Biochemist: The target is a DUF3263 domain-containing protein, with this sequence: MSEAMSFTAAGIAERDAAILDFEDSWFTSSSPKDQAIMEAFGCSSARYYQQLNALLDQPEALAYKPLLVKRLRRLRSQRQAARSARRLH

The starting minibinder is: SNRVLTAEARRVLRREARYLFEEYRDDYPEAAAKARGIVELLEGPDAIESEVEAAFEAVREAFEDEGNPDRAYETGDIVRDILARLNN

Predicted structure:
């Protein structure tokens, strides 16, 4: 049976919601994060983080888990600011 | 900070540090050795947040120096996430 759409009730793609749910709860796993990523998504951590980074810019992600997405955007911005500051000096 | 880590933060950080040691010991030996030091630091209940942050920063720098900047970024994010969520 096809879902009427491959989305949750919040209008986000099912895989994208799973990524955000995983970010919210990964530390409860008995496995380290890289292993838990492979177990949950079947992909490398590098590929996972590329997908997560693109997802953080989508309005559907913000609507789905606004506090998580805002926190993750803040962490990304802090990394980018630190890289830029080193290049200026 | 001088704040002692919560038991949950210690458990998760120690698990992540042990993984970094075991996974990267052959290809990134300096980062892995520093991660092993963190496993040992976190065996005691009295590990202080600032001490553990500094130890993970050394792991991050070692990954950069040994040529894996992506792993360095991921390590920094994981530590900040754990401390923000589990050390309250």
């Amino acid at each position: 049976m096809s879902e009427a759409m491959s989305f949750t009730a919040a209008g986000i793609a099912e895989r994208d919601a799973a990524i955000l749910d995983f970010e919210d709860s990964w530390f409860t796993s008995s496995s380290p994060k890289d292993q838990a990523i492979m177990e949950a998504f079947g992909c490398s951590s590098a590929r996972y983080y590329q997908q997560l980074n693109a997802l953080l810019d989508q309005p559907e992600a913000l609507a789905y888990k606004p506090l998580l997405v805002k926190r993750l955007r803040r962490l990304r911005s802090q990394r980018q600011a630190a890289r830029s500051a080193r290049r200026l000096h | 900070s001088n704040r002692v880590l919560t038991a949950e933060a210690r458990r998760v950080l120690r698990r992540e540090a042990r993984y970094l040691f075991e996974e990267y010991r052959d290809d990134y030996p300096e980062a892995a050795a520093k991660a092993r030091g963190i496993v040992e630091l976190l065996e005691g209940p009295d590990a202080i947040e600032s001490e553990v942050e500094a130890a993970f920063e050394a792991v991050r720098e070692a990954f950069e120096d040994e040529g894996n900047p992506d792993r360095a970024y991921e390590t920094g994010d994981i530590v900040r996430d754990i401390l923000a969520r589990l050390n309250n």

Structural biologist: All the structures and binding effects here come from computation rather than measurement.

Biochemist: The binder's R15 hydrogen-bonds to the target backbone at S29 and S31, and rests against S31 and P32. Is predicted binding better after R15Q, or not?

Structural biologist: Not. It's predicted to be far worse, so the starting design remains the running best. The mutant has no reliable bound structure. Perhaps the shorter, polar glutamine covers this target loop poorly.

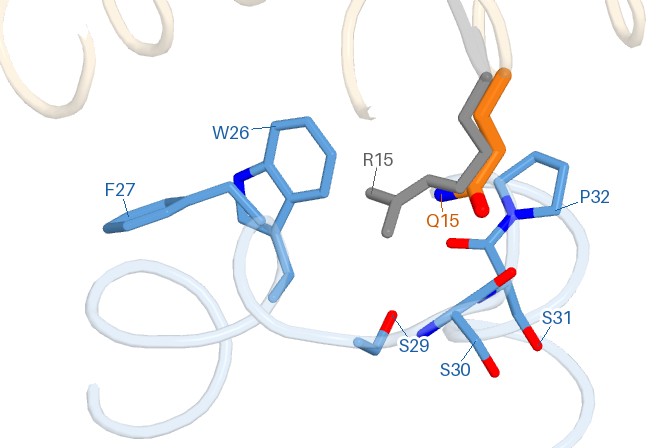
R15Q near target W26, F27 and S29 to P32, with the old side chain gray, the new one orange and target residues blue. The close-ups each come from a single predicted structure, whose polar contacts are dashed; the text counts only contacts that most of the models share.

Biochemist: The binder's R80, in helix 4, lies against target L75. Does R80D impair binding?

Structural biologist: No, it improves predicted binding, and the substitution is kept. Aspartate still touches target L75 and adds a salt bridge to target R79. Removing a positive charge beside that arginine probably helps.

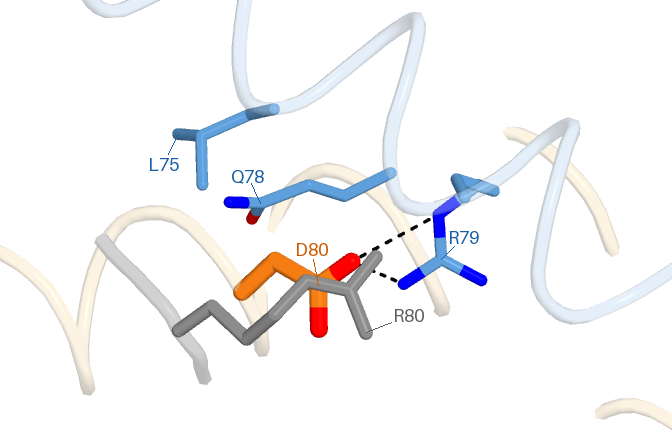
R80D beside target L75, Q78 and R79.

Biochemist: The binder's D77 now sits against target Y49. What's the verdict on D77H?

Structural biologist: Favourable: modelled binding improves, and D77H joins the running best. Histidine keeps the contact with target Y49, reaches L72 and hydrogen-bonds to E23. A side chain longer than aspartate may span this space better.

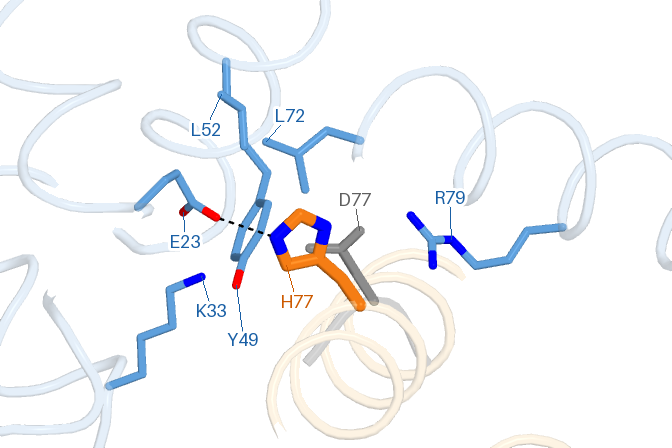
D77H among target E23, Y49, L72 and R79.

Biochemist: The binder's E16 touches target W26 and P32 and hydrogen-bonds to the backbone of K33. Where does E16V stand relative to the running best?

Structural biologist: Far behind it in the predictions, so E16 stays. The mutant cannot be placed on the target with confidence. Valine's short, nonpolar side chain cannot accept that hydrogen bond, which may be what anchors helix 1.

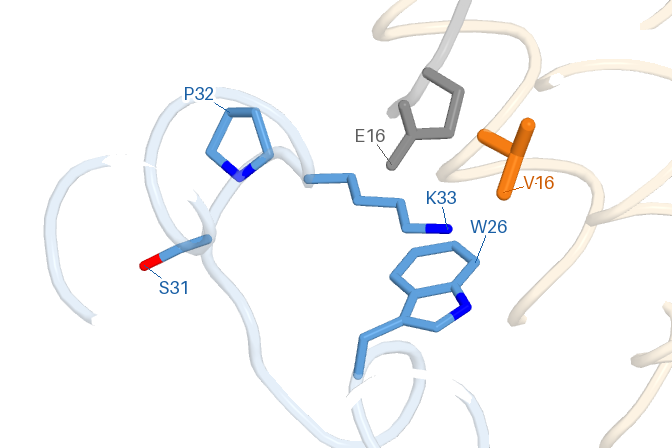
E16V near target W26, S31, P32 and K33.

Biochemist: The binder's E8, in helix 1, has no consistent target contact. Suppose I say E8D would impair recognition. True?

Structural biologist: Not true; predicted recognition stays steady, and E8 is retained. Aspartate finds no regular partner either. Elsewhere, binder E57 gains a salt bridge to target R86, while binder Y73 loses a hydrogen bond to target N53.

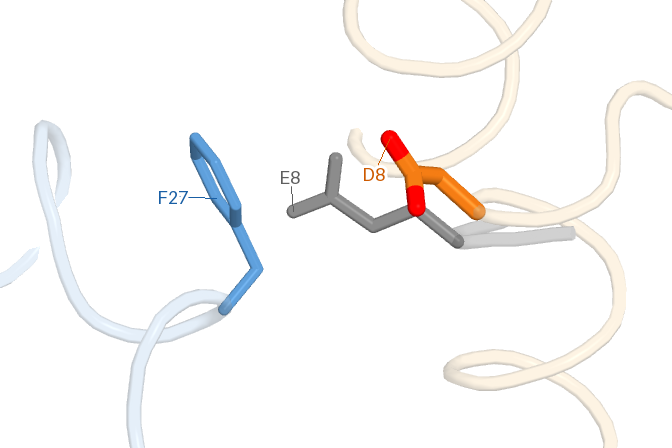
E8D shown with target F27.

Biochemist: The binder's E74 contacts target S45 and Y49, hydrogen-bonding to S45, and lies near the target's similarly charged D34. Would the E74D mutant bind weaker than the running best, or stronger?

Structural biologist: Weaker, by prediction, so it is dropped. Aspartate keeps the hydrogen bond and touches target Y49, but no longer nestles against S45, and binder Y19 loses its hydrogen bond to target D34. Holding the charge closer to the helix may fit this site poorly.

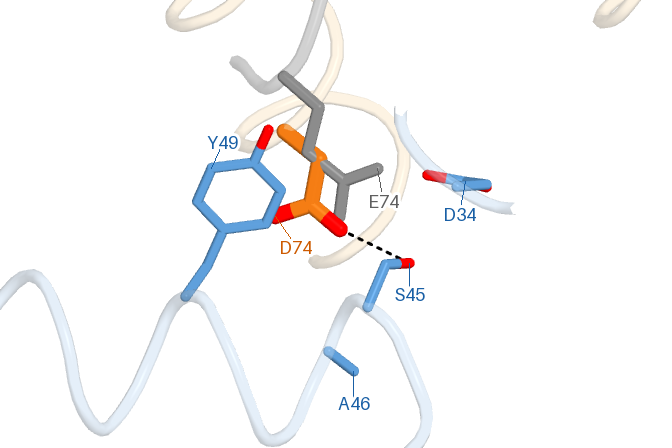
E74D beside target D34, S45, A46 and Y49.

Biochemist: The binder's A84 only grazes target R71. Is binding better after A84D, or not?

Structural biologist: Better, yes, by a large predicted margin, and this mutant becomes the running best. Aspartate forms salt bridges with target R71 and R74 and lies against R71 and L75. Binder V12 and I82 also gain contact with target F27. The likely reason is that an acid engages a basic patch that alanine leaves unused.

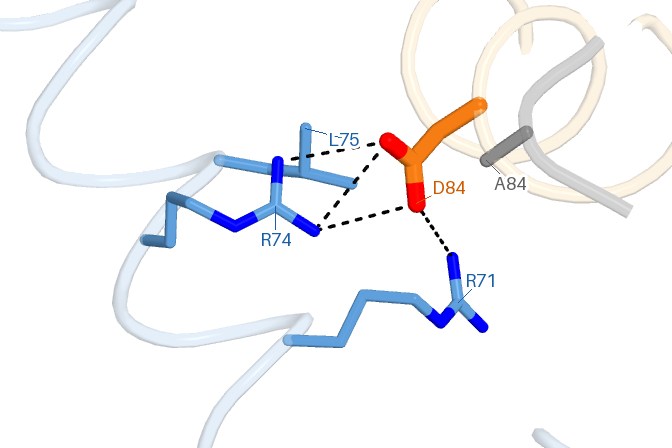
A84D beside target R71, R74 and L75.

Biochemist: The binder's H77 now hydrogen-bonds to target E23 and R79 and touches Y49. Does H77E impair binding?

Structural biologist: No; computed binding is left intact, and H77 stays. Glutamate loses the bond to target E23, but leans on Y49 and R79 and forms a salt bridge with the latter. That suggests reach matters more here than a particular charge.

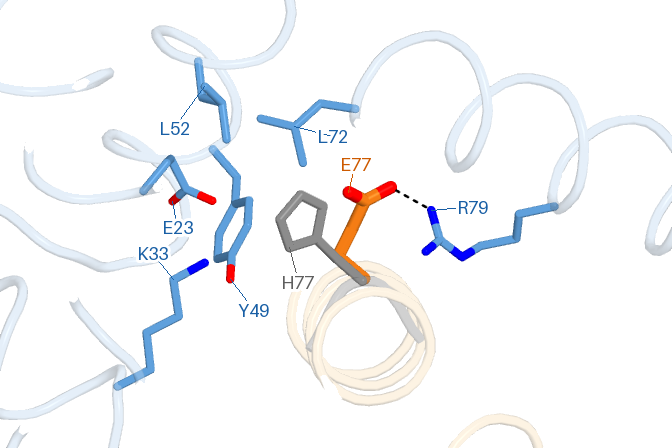
H77E among target E23, Y49, L72 and R79.

Biochemist: The binder's R15 now lies along target S30, S31 and P32, still hydrogen-bonding to the loop's backbone. What's the verdict on R15L?

Structural biologist: Neutral. Predicted binding is about unchanged, so R15 remains. Leucine gives up the hydrogen bonds but covers the same residues, and binder R11 gains a bond to the backbone of target F27. Since glutamine fares so badly, I infer that nonpolar packing, which arginine's long stem also provides, is what counts.

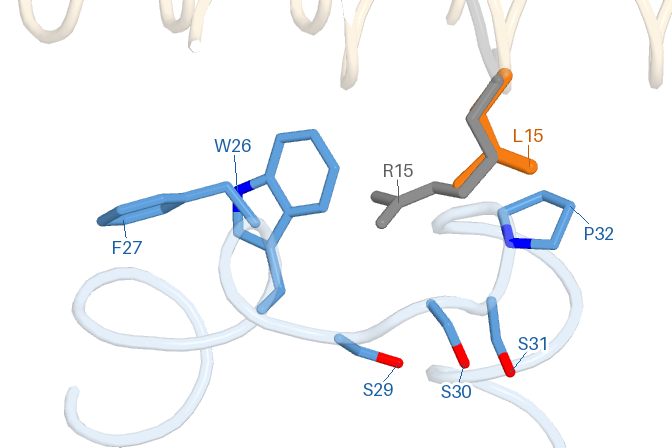
R15L near target W26, F27 and S29 to P32.

Biochemist: The binder's E61, in helix 3, just brushes target R86. Where does E61Q stand against the running best?

Structural biologist: Level with it in predicted binding, and it isn't adopted. Glutamine makes no lasting target contact, and so marginal a position probably has little to lose.

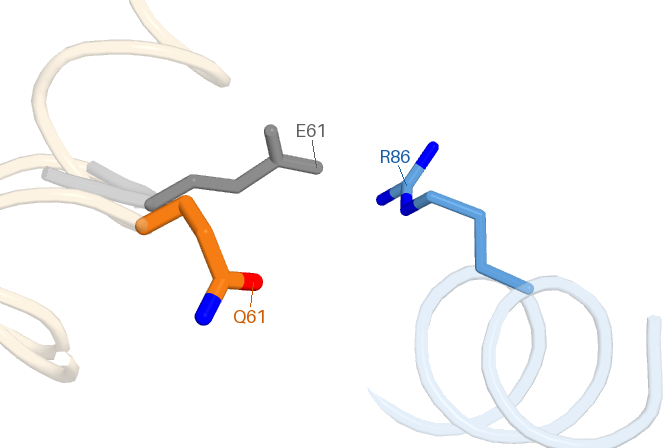
E61Q shown with target R86.

Biochemist: The binder's D81 hydrogen-bonds to target W26 and forms a salt bridge with target R71, close to the target's acidic E23. D81Q would impair recognition: true?

Structural biologist: True, recognition is predicted to suffer, and the substitution is set aside. Glutamine hydrogen-bonds to target E23 and touches L72, but loses both of aspartate's bonds. The new contacts apparently don't repay that loss.

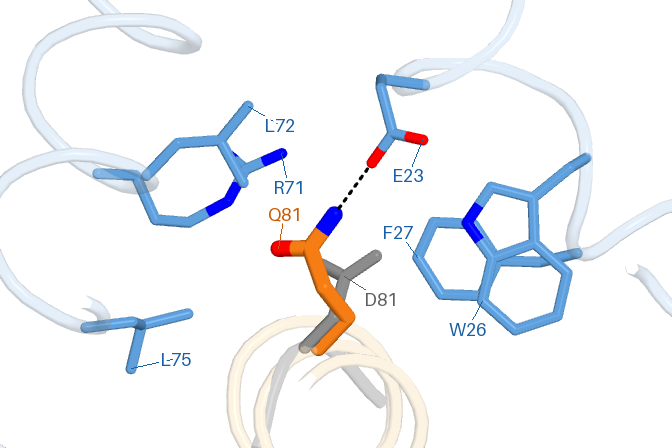
D81Q among target E23, W26, R71 and L72.

Biochemist: The binder's E74, besides its contacts with target S45 and Y49, now hydrogen-bonds to the backbone of A46. Would the E74A mutant bind weaker than the running best, or stronger?

Structural biologist: Weaker is the expectation, so E74 stays. Alanine touches only target S45, and binder V12 and I82 lose contact with target F27. Giving up both a polar group and the contact with target Y49 may be the cost.

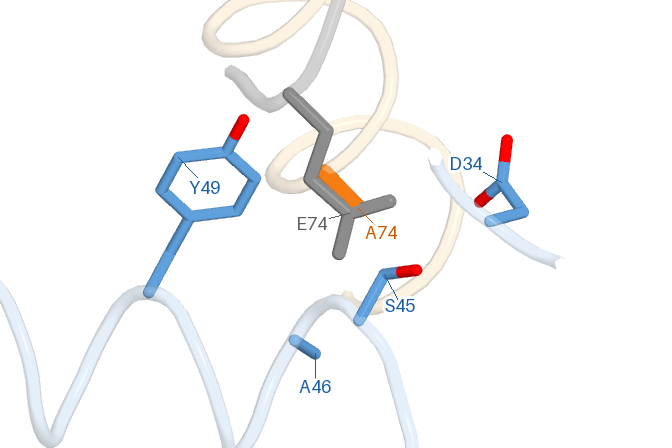
E74A beside target D34, S45, A46 and Y49.

Biochemist: The binder's D80 rests against target R79 and forms a salt bridge with it. Is binding better after D80E, or not?

Structural biologist: Not better; it's predicted to be about unchanged, and D80 remains. Glutamate still touches target R79 but lacks the salt bridge. This suggests that being rid of arginine here matters more than the exact pairing.

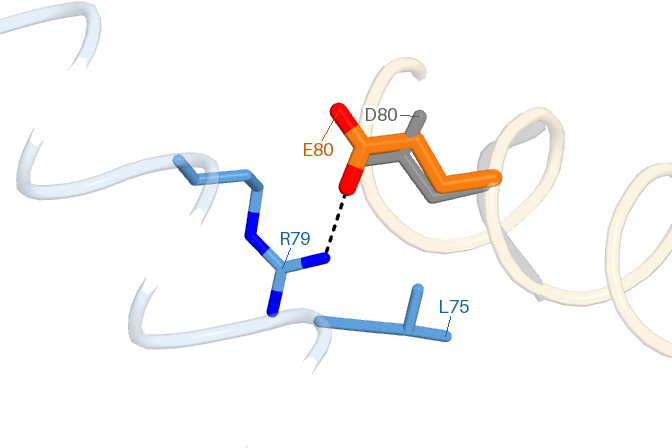
D80E beside target L75 and R79.

Biochemist: Take the binder's E74 again, touching target Y49 and hydrogen-bonded to S45 and A46. Does E74S impair binding?

Structural biologist: No; modelled binding holds, and the running best is unchanged. Serine keeps only the contact with target Y49, so glutamate's hydrogen bonds seem dispensable. The contacts don't explain why serine is tolerated when aspartate, which also touches that tyrosine, is not.

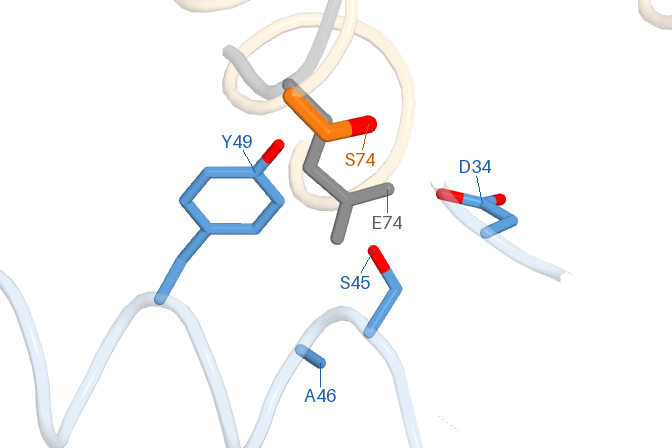
E74S beside target D34, S45, A46 and Y49.

Biochemist: The binder's R85 hydrogen-bonds to the target backbone at E23 and D24, and lies against target F27 and the similarly charged R71. What's the verdict on R85L?

Structural biologist: Unfavourable, with far weaker predicted binding, so R85 stays. No dependable bound arrangement emerges. Leucine lacks arginine's reach and hydrogen-bonding tip, and either may be needed to hold this end of helix 4.

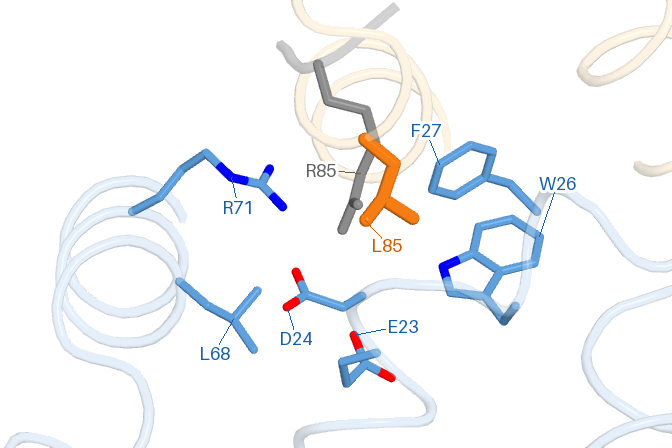
R85L laid onto the earlier design's pose, near target E23, D24, F27 and R71.

Biochemist: The binder's I78 sits against target W26 and K33. Where does I78F stand relative to the running best?

Structural biologist: Behind it in the predictions, so I78 is retained. Phenylalanine touches the same residues, but binder V12 and E16 lose contact with target W26, and V12 with target F27 too. The bulkier ring plausibly disturbs how helix 1 meets those aromatics.

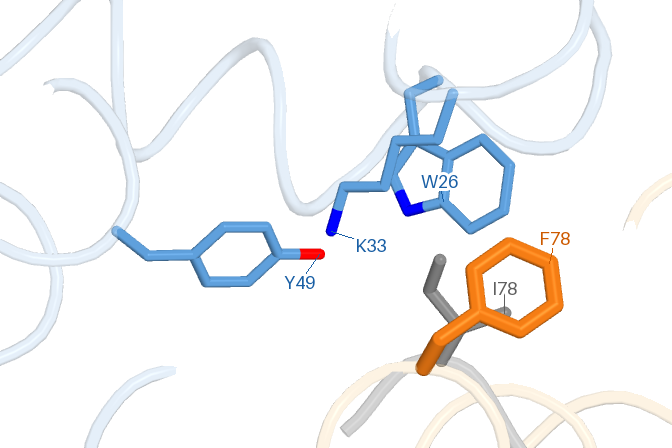
I78F among target W26, K33 and Y49.

Biochemist: Return to the binder's R85, with its backbone bonds and its contacts with target F27 and R71. R85V would impair recognition: true?

Structural biologist: True, predicted recognition is severely impaired, and R85 again stays. This mutant's placement is too uncertain to read contacts from. As with leucine, a shorter, nonpolar side chain seems unable to stand in for arginine.

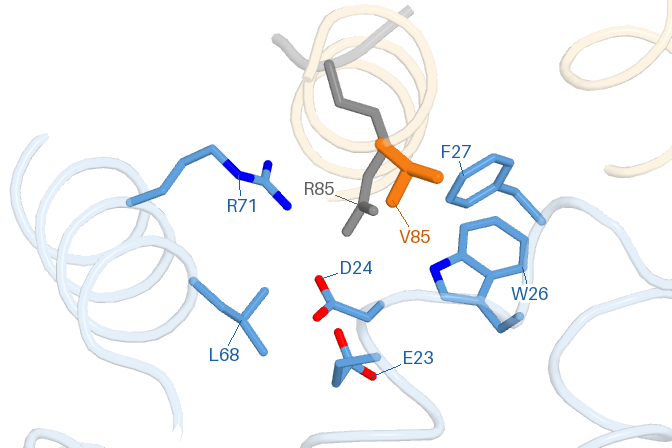
R85V laid onto the earlier design's pose, near target E23, D24, F27 and R71.

Biochemist: The binder's D81 still bonds to target W26 and R71, near the negative charge of E23. Would the D81F mutant bind weaker than the running best, or stronger?

Structural biologist: Stronger, by prediction, and the substitution is kept. Phenylalanine settles among target W26, F27, L68, R71, L72 and L75, though binder R85 loses its backbone hydrogen bonds. Filling this largely hydrophobic pocket and removing an acid near target E23 probably outweigh the lost polar bonds. Glutamine also removes the charge, but offers little of that packing.

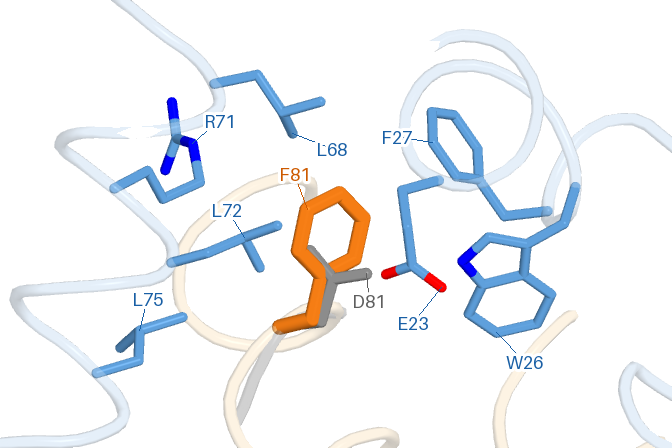
D81F among target E23, W26, F27, L68, R71, L72 and L75.

Biochemist: Which design is best overall?

Structural biologist: The one carrying D77H, R80D, D81F and A84D. It is predicted to bind far better than the start, with a confidently modelled interface. Its sequence is: SNRVLTAEARRVLRREARYLFEEYRDDYPEAAAKARGIVELLEGPDAIESEVEAAFEAVREAFEDEGNPDRAYETGHIVDFILDRLNN

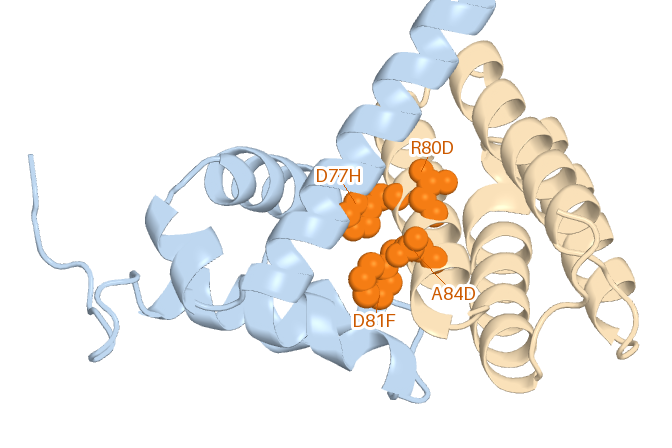
The whole final complex, with the target pale blue, the binder pale orange and the side chains that differ from the start as orange spheres.

Biochemist: What does this target want from a binder?

Structural biologist: The predictions favour a helix 4 that pairs hydrophobic packing with acids facing the target's arginines. That means phenylalanine at binder position 81 for the pocket beside target W26 and F27, aspartate at 84 for target R71 and R74, and either acid rather than arginine at 80, near target R79. Binder position 77 does better with histidine or glutamate than with aspartate, and 74 with glutamate or serine than with aspartate or alanine.

On the binder's helix 1, they favour glutamate at 16 to meet the backbone of target K33, and arginine or leucine at 15 to cover the neighbouring loop. Binder positions 8 and 61 tolerate the conservative substitutions tried. The predictions argue against enlarging binder I78 to phenylalanine, and most strongly against glutamine at 15, valine at 16, and leucine or valine in place of the binder's R85.